The starting design is an 85-residue minibinder whose long final helix does much of the work of lying against its target, a toxin of the RelE/ParE family from an unclassified Adlercreutzia species, the toxin half of a type II toxin-antitoxin system.

The target chain reads: MRPREVLLLDDAIADLRDIRQHIYEVSRSRTVADKYLKRLRYGLRHLDYTAEACPRYRREDGGETPYRFTPLGHYIAFFIVEDDVVKVDRILHSRRDFGRALGGSGLGYN

The starting binder reads: GPVEIVDLLEALRRLEKAETPAEAAEILRRMADAAEAGKLITGGLTPDEQVELVDRVFMRRAAEGYGTPSAVPAYGRLRSAILDQ

In silico complex, binder last:
Amino acid sequence: MRPREVLLLDDAIADLRDIRQHIYEVSRSRTVADKYLKRLRYGLRHLDYTAEACPRYRREDGGETPYRFTPLGHYIAFFIVEDDVVKVDRILHSRRDFGRALGGSGLGYN
Amino acid sequence: GPVEIVDLLEALRRLEKAETPAEAAEILRRMADAAEAGKLITGGLTPDEQVELVDRVFMRRAAEGYGTPSAVPAYGRLRSAILDQ
């Protein structure tokens, strides 16, 4: 049995860049911001084996989505599991309105 | 009415036993309200330790299919309230 490859999609990459910028602005340190980003990316590595064990995200009306989720520092990562890959679509602050953030284009990767 | 004082560990025990999404969401909302009001009793745990416990209980219950997937907004709010202390 092989682990799945964990891939960051474009929107997740953009989310990480926004997070890095925010940490840089608060800390005034490129080193602190870069280390924080590395920790977040490292925190996703467990999805190679564990993604199917993570809970599914359902809309509040009970409607299904393709997303599962896992906590990641101050954020929650939302991802889709496929045969050989885990596609991380968004990395959203825990206080965000997830329904709005994930529902804007349905299964949109941007 | 005034925000109730909530003990973190006791609330998590109730979350562990929640049988419906609505029950889980209510427990999480009460914890989040208390945390935001400075009324969450944490027993000296750091914010990181508090979130680790919340994550462990919620993620296990959600993965078991017992009543928590629709509670994700309340869970996220609670996490934010704890971590932003």

Helix 4 of the binder runs along a greasy strip of the target. Its Val72 sits against the target's Tyr57, Phe69 and Phe98, its Tyr75 against Ile76, and its Leu83 against His74. Arg79 hydrogen-bonds through its side chain to the backbone of the target's Gly73 and to Ser94, while Ser80 hydrogen-bonds to Arg95. Helix 3 adds Phe58, Met59 and Ala62 around the target's Pro55 and Phe69, and Glu36 on helix 2 makes a salt bridge with Arg95. These poses and binding effects are all computed, not measured, and only experiments could confirm them.

The first mutant carries a single change, Tyr75 to Phe, in the middle of helix 4, where the tyrosine rests on the target's Ile76. The predicted verdict is a greatly improved binder, and Phe75 joins the parent. The new ring lies against the target's Pro71 instead, and the binder's Arg79 now touches that proline too. Losing the polar hydroxyl probably suits this greasy surface.

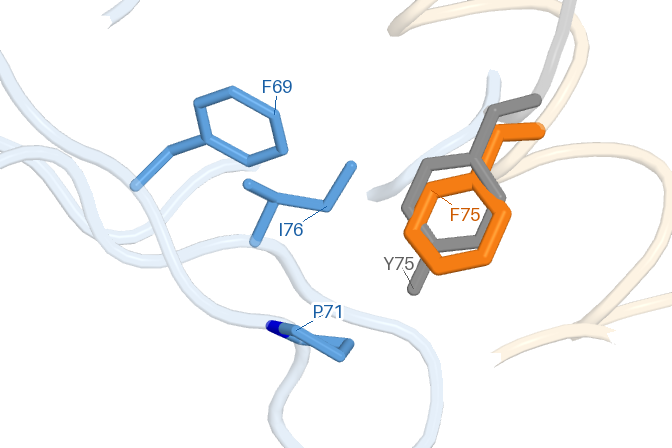
Close-up of Tyr75 to Phe, with the old side chain in gray, the new one in orange and the target's Phe69, Pro71 and Ile76 in blue. In every panel, a dashed line is a polar contact in that particular model; the text counts only contacts that most of the models share.

The next mutant changes the same position, Phe75 to His, replacing the ring that rests on the target's Pro71. The model has this variant engaging the target far less strongly than the parent does, so Phe75 stays. His75 still touches Pro71, so the contact itself survives; the likely trouble is that histidine is more polar than phenylalanine.

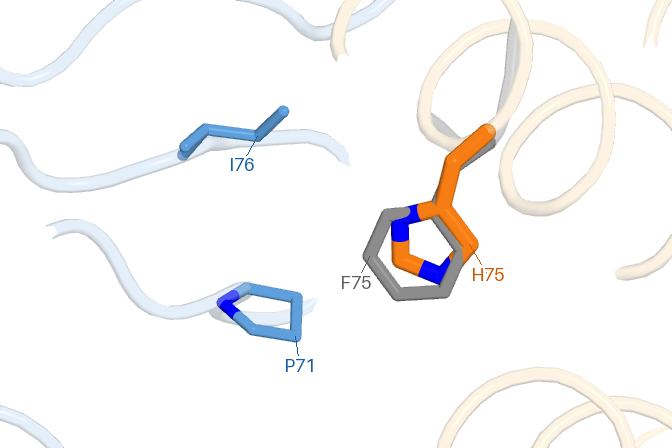
Close-up of Phe75 to His, with the target's Pro71 and Ile76.

Two changes come together next: Gly67 to Val, in the loop before helix 4, and Ser80 to Gly, toward the end of that helix. Gly67 shares a backbone-to-backbone hydrogen bond with the target's Arg58, and Ser80 hydrogen-bonds to His74. Introducing the pair is predicted to lower affinity for the target, and the parent is kept. Val67 has no steady contact with the target, and Gly80 reaches only Arg95, through its backbone. The lost hydrogen bonds may explain the drop, though the two changes can't be told apart.

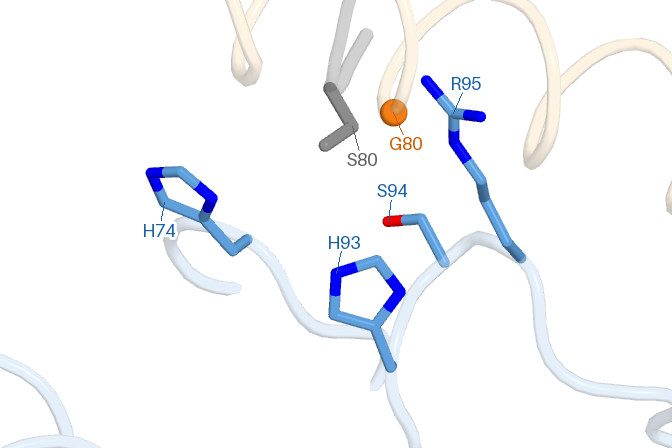
Close-up of Ser80 to Gly, with the target's His74, His93, Ser94 and Arg95.

A triple mutant follows: Thr68 to Ser in the loop, and Arg77 to Lys and Leu83 to Ile on helix 4. Thr68 hydrogen-bonds to the target's Glu60 and lies against it, Arg77 sits near the like-charged Arg95, and Leu83 covers Gly73 and His74. The computed verdict is a severely impaired binder, and none of the three changes is kept. Ser68 loses its hold on Glu60, Lys77 makes only faint contact with Ser94 and Arg95, and Ile83 keeps His74 but not Gly73. The weakened contacts fit the result without showing which change matters most.

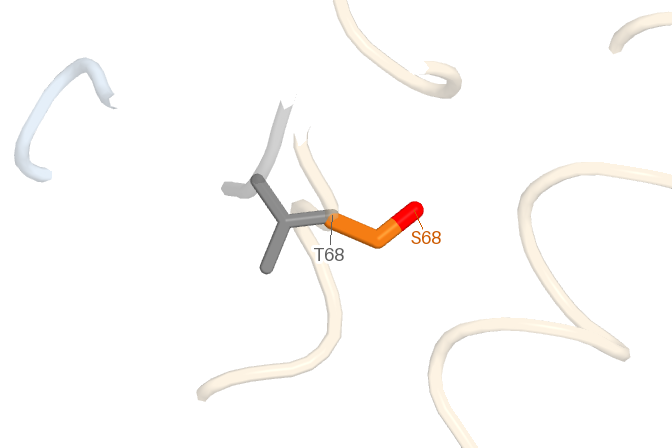
Close-up of Thr68 to Ser, with the old binder laid onto the new pose and no target residue close enough to be drawn.

The following mutant pairs Ala63 to Lys, on helix 3, with Gly76 to Ala, on helix 4. Ala63 only grazes the target's Pro55, and Gly76 hydrogen-bonds through its backbone to Ser94. This variant is predicted to engage the target more strongly than the parent, and both changes are carried forward. Lys63 lies along Pro55 and its side chain hydrogen-bonds to the backbone of the target's Ala53, while Ala76 rests on Ile76 and Ser94. Both new side chains are larger and touch more of the target, which may be why the pair helps.

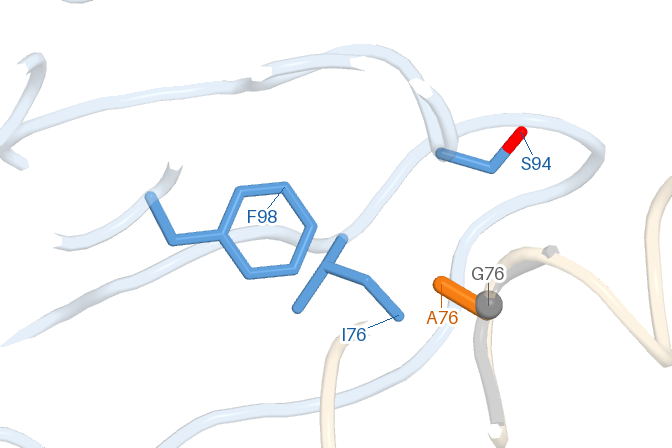
Close-up of Gly76 to Ala, with the target's Ile76, Ser94 and Phe98.

Val72 to Leu comes next, on the face of helix 4 that meets the target's Tyr57, Phe69 and Phe98. The change is predicted to leave affinity about where it was, and the parent keeps its valine. Leu72 holds all three contacts and adds Ile76 and Phe78. One greasy side chain has replaced another of similar size, which probably explains the even result.

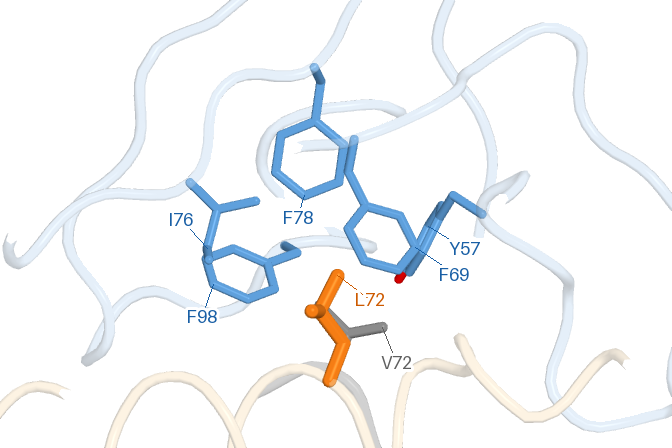
Close-up of Val72 to Leu, with the target's Tyr57, Phe69, Ile76, Phe78 and Phe98.

Another pair changes Ser70 to Met, at the start of helix 4, and Arg77 to Pro, further along it. Ser70 hydrogen-bonds to the target's Glu60 through both its side chain and its backbone, and Arg77 only skims Ser94. The expected verdict is a badly impaired binder, and the parent stands. The model settles on no trustworthy pose, so there are no new contacts to read. Methionine's side chain can't replace serine's hydrogen bond, which may contribute, but the proline is not separated from it.

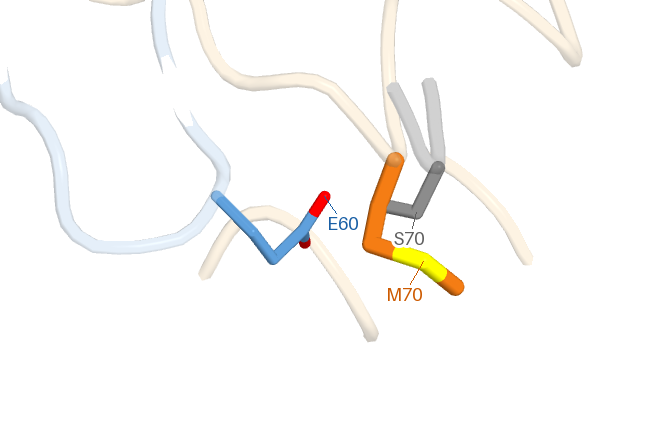
Close-up of Ser70 to Met, laid onto the earlier design's pose, with the target's Glu60.

The next mutant combines Glu36 to Arg, on helix 2, with Arg77 to Gln, on helix 4. Glu36 forms the salt bridge with the target's Arg95, and Arg77 lies loosely by Ser94. The model has this variant engaging the target about as strongly as the parent, which is left unchanged. Arg36 finds no steady partner, while Gln77 rests on Ser94 and its side chain hydrogen-bonds to that residue's backbone. A gain at 77 may offset the loss at 36.

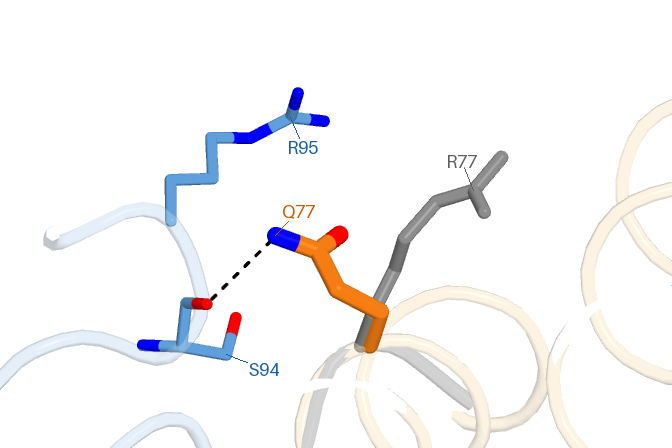
Close-up of Arg77 to Gln, with the target's Ser94 and Arg95.

Position 72 changes again, this time Val72 to Trp, against the same target trio of Tyr57, Phe69 and Phe98. The change is predicted to lower affinity sharply, and valine remains. No reliable pose emerges. Tryptophan is far bulkier than valine or leucine, and there is probably no room for it here.

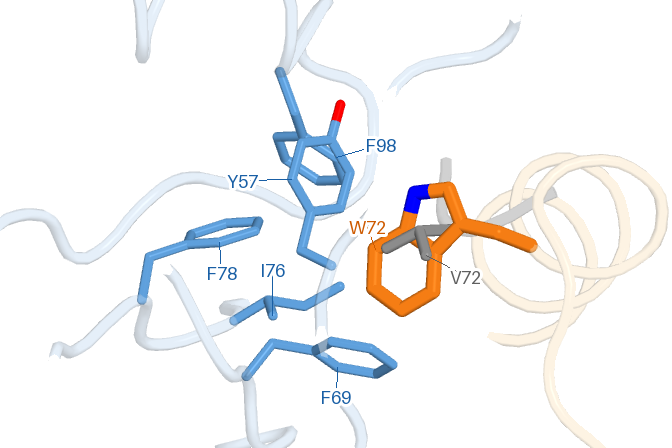
Close-up of Val72 to Trp, with the target's Tyr57, Phe69, Ile76, Phe78 and Phe98.

Two neighbors on helix 4 then change together, Val72 to Glu and Ala76 to Met. Val72 covers the target's aromatic trio, and Ala76 lies on Ile76 and Ser94. The modelled verdict is a much poorer binder, so the parent is retained. The pose shifts: Glu72 keeps only Phe69, Met76 reaches Phe69, Ile76 and Phe98, and Lys63 comes away from Pro55. A charged side chain is likely a poor match for this greasy patch, though Met76 may share the blame.

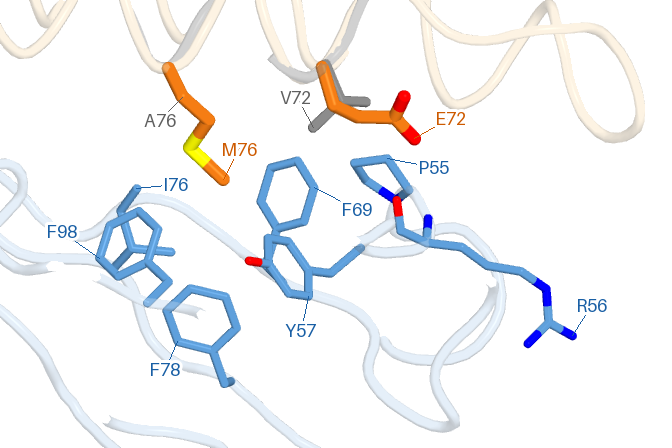
Close-up of Val72 to Glu and Ala76 to Met, with the old binder laid onto the new pose and the target's Pro55, Arg56, Tyr57, Phe69, Ile76, Phe78 and Phe98.

A new triple mutant has Pro47 to Ser and Leu53 to Arg on helix 3, plus Pro69 to Glu in the loop. The first two residues have no steady contact with the target; Pro69 lies on Tyr57, Arg59 and Glu60. This variant is predicted to engage the target more strongly than the parent, and all three changes are carried forward. Ser47 and Arg53 still touch nothing on the target. Glu69 keeps Tyr57 and Arg59, and its side chain hydrogen-bonds to Tyr109 and to the backbone of Glu60, despite the like charge there. Its backbone also bonds with Arg58 and Glu60. A side chain able to hydrogen-bond probably suits this spot better than proline's, but the trio is untested separately.

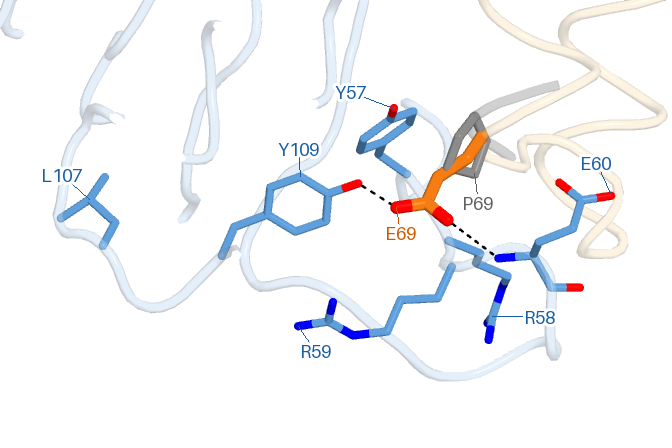
Close-up of Pro69 to Glu, with the target's Tyr57, Arg58, Arg59, Glu60, Leu107 and Tyr109.

Three changes on helix 4 come next: Val72 to Leu, Pro73 to Ala and Ala81 to Leu. Val72 covers Tyr57, Phe69 and Phe98 of the target, Pro73 also touches Phe98, and Ala81 just brushes Arg95. Together they are predicted to keep affinity about level, and the parent stays as it is. Leu72 adds Phe78, Ala73 makes only slight contact with Phe98, and Leu81 gains nothing. The salt bridge from Glu36 disappears as well, so small gains and losses may be cancelling out.

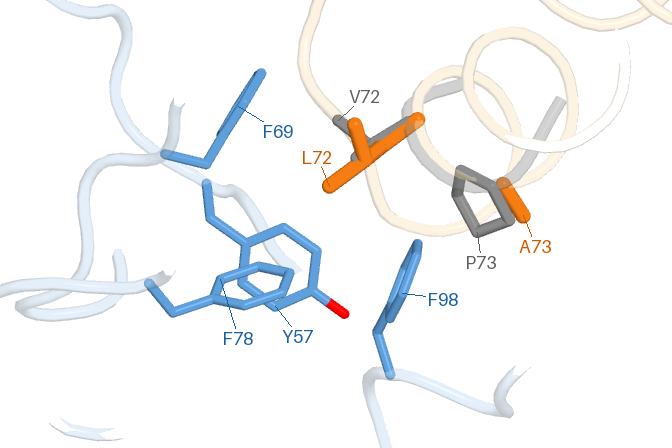
Close-up of Val72 to Leu and Pro73 to Ala, with the target's Tyr57, Phe69, Phe78 and Phe98.

Now Val72 changes to Met, alone, at the site facing the target's Tyr57, Phe69 and Phe98. The predicted verdict is a strongly impaired binder, and Val72 stays. Met72 nevertheless holds the same three residues and adds Phe78, much as leucine does. Thr68 loses its contacts with Glu60, but the contacts at position 72 don't explain so large a drop.

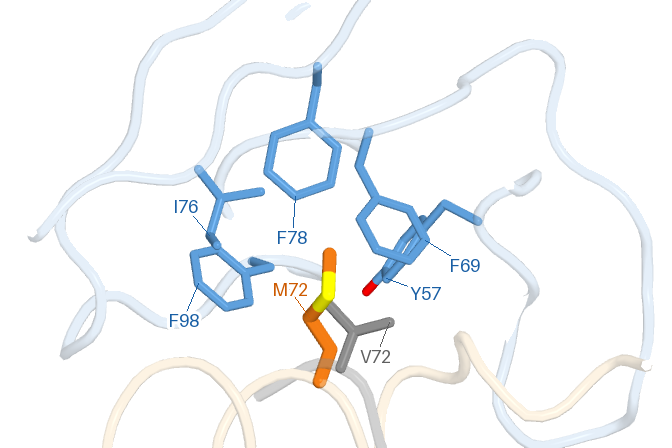
Close-up of Val72 to Met, with the target's Tyr57, Phe69, Ile76, Phe78 and Phe98.

The next pair is Phe75 to Ile and Ala76 to Pro. Phe75 sits on the target's Pro71, and Ala76 touches Ile76, Ser94 and Phe98. The model has this variant engaging the target far less strongly than the parent, which is kept. No dependable pose is found. Isoleucine lacks phenylalanine's broad ring, a possible part of the loss, but the proline arrives with it.

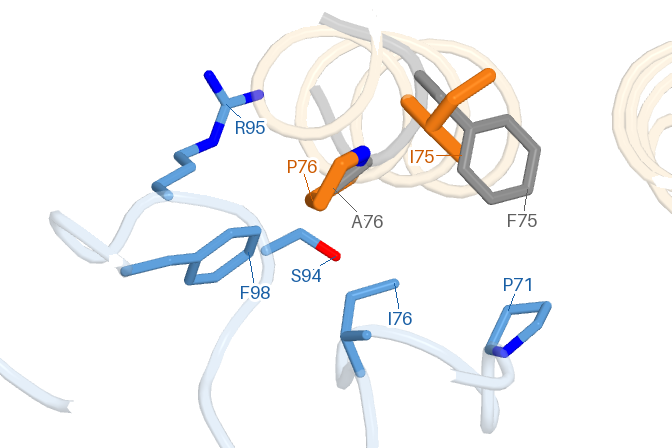
Close-up of Phe75 to Ile and Ala76 to Pro, laid onto the earlier design's pose, with the target's Pro71, Ile76, Ser94, Arg95 and Phe98.

Val72 to Arg and Pro73 to Val follow as a pair, one facing the target's Tyr57, Phe69 and Phe98, the other resting on Phe98. They are predicted to lower affinity by a wide margin, and neither is kept. Again the model offers no pose worth reading. As with glutamate, a charge at position 72 likely sits badly among greasy neighbors, though Val73 could also contribute.

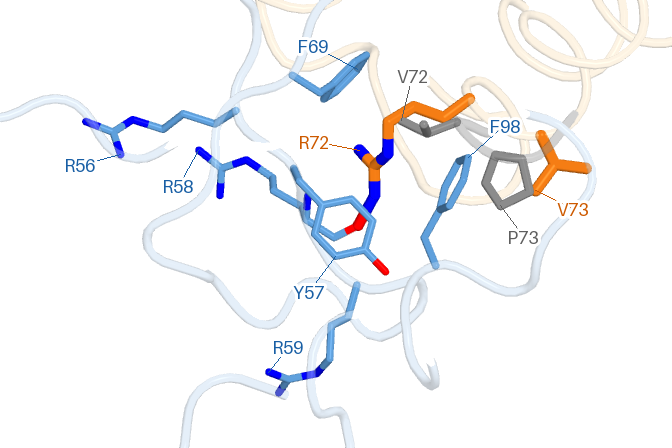
Close-up of Val72 to Arg and Pro73 to Val, with the target's Arg56, Tyr57, Arg58, Arg59, Phe69 and Phe98.

Three contact residues change in the next mutant: Lys63 to Thr, Arg79 to Ile and Leu83 to Ile. Lys63 lies on the target's Pro55, Arg79 covers Pro71 and hydrogen-bonds to the backbone of Gly73, and Leu83 covers Gly73 and His74. The computed verdict is a drastically impaired binder, and the parent holds. No credible pose appears. Isoleucine can't make arginine's hydrogen bond, a plausible part of the loss, but the three changes remain entangled.

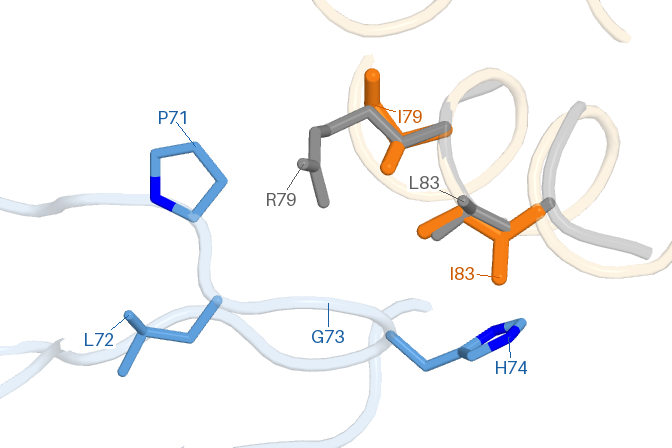
Close-up of Arg79 to Ile and Leu83 to Ile, laid onto the earlier design's pose, with the target's Pro71, Leu72, Gly73 and His74.

Arg79 changes again, to Phe, together with Pro73 to Met. The parent's Arg79 holds Pro71 and the backbone of Gly73 on the target, and its Pro73 rests on Phe98. This variant is predicted to engage the target far less strongly than the parent, so both residues stay. The binder takes up a different pose, with Phe79 on the target's Tyr42 and Gly43 and Met73 on Pro55. Phenylalanine, too, lacks the polar group that bonds to Gly73, which may help loosen the original arrangement.

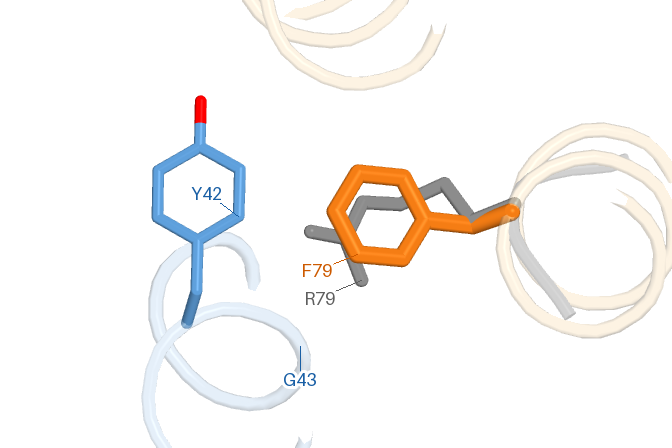
Close-up of Arg79 to Phe, with the old binder laid onto the new pose and the target's Tyr42 and Gly43.

The next mutant joins Glu69 to Gln, in the loop, with Asp84 to Ala, near the end of helix 4. Glu69 holds the network around the target's Tyr57, Arg58, Arg59, Glu60 and Tyr109, and Asp84 makes a salt bridge with Arg95. The pair is predicted to keep affinity roughly unchanged, and the parent is not altered. Gln69 still lies on Tyr57 and Arg59 and its side chain still bonds to the backbone of Glu60, but the bond to Tyr109 is gone. Ala84 barely meets His74. Glutamine is polar like glutamate, which probably preserves much of the loop's grip.

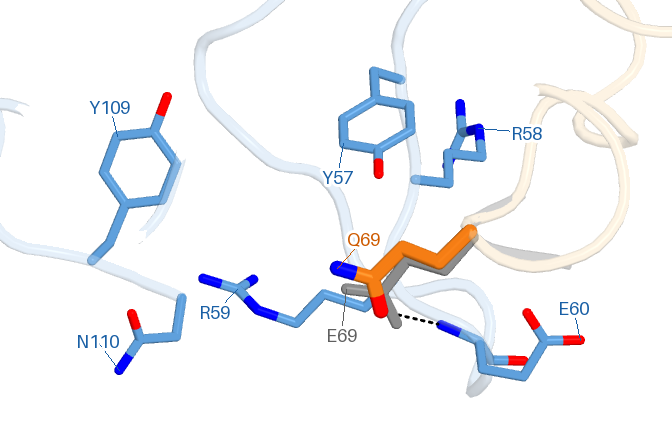
Close-up of Glu69 to Gln, with the target's Tyr57, Arg58, Arg59, Glu60, Tyr109 and Asn110.

Glu36 to Tyr and Thr68 to Val form another pair. Glu36 makes its salt bridge with the target's Arg95, and Thr68 hydrogen-bonds to Glu60 and lies against it. The predicted verdict is an equivalent binder, and the parent remains. Tyr36 has no steady contact, while Val68 gives up the hydrogen bond but rests on both Arg59 and Glu60. Valine is close to threonine in size, which may be enough to keep that packing.

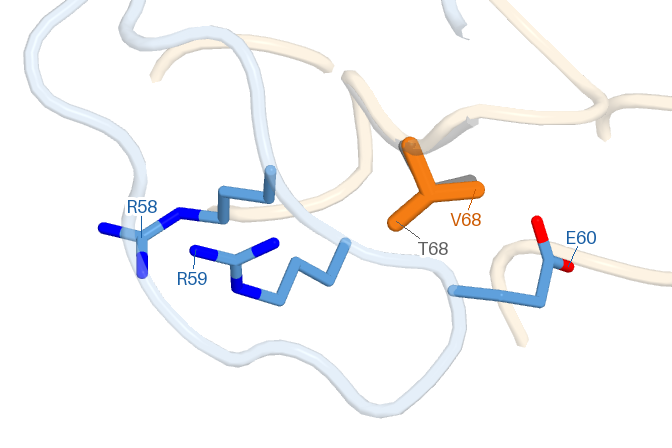
Close-up of Thr68 to Val, with the target's Arg58, Arg59 and Glu60.

The best design overall is therefore the parent that has stood since Ser47, Arg53 and Glu69 came in, carrying those three along with Lys63, Phe75 and Ala76. It is predicted to bind far better than the start, with a confidently modelled interface.

The best binder reads: GPVEIVDLLEALRRLEKAETPAEAAEILRRMADAAEAGKLITGGLTSDEQVERVDRVFMRRAKEGYGTESAVPAFARLRSAILDQ

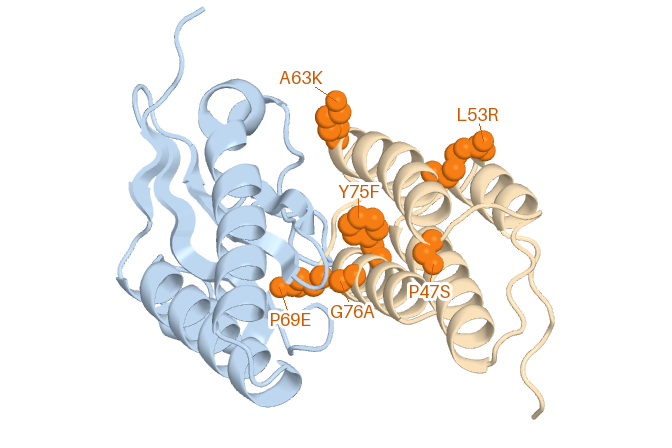
The whole final complex, with the target in pale blue, the binder in pale orange and the side chains that differ from the start as orange spheres.

What this target wants, as far as the predictions go, is a greasy helix 4 with a few well-placed polar contacts. Position 72, facing the target's Tyr57, Phe69 and Phe98, favors valine or leucine; tryptophan and methionine each fail alone, and glutamate and arginine fail in pairs. Position 75, over Pro71, favors phenylalanine over tyrosine and, by a wide margin, histidine. Position 76 does well with alanine, introduced alongside Lys63, while methionine and proline appear only in failing pairs.

Around this core, the predictions favor keeping Arg79, which holds the backbone of the target's Gly73, and Leu83 beside it, though both were replaced only in combinations. In the loop, a polar side chain at 69, glutamate or glutamine, looks suitable near Tyr57 and Arg59. Position 68 seems to tolerate valine for threonine, and Gly67 and Ser70 look worth keeping, again on evidence from combined changes. The salt bridges to Arg95 from Glu36 and Asp84 appear less critical: mutants lacking either one come out about even, though always with other changes present. The clearest things to avoid are a bulky or charged residue at 72 and a more polar ring at 75.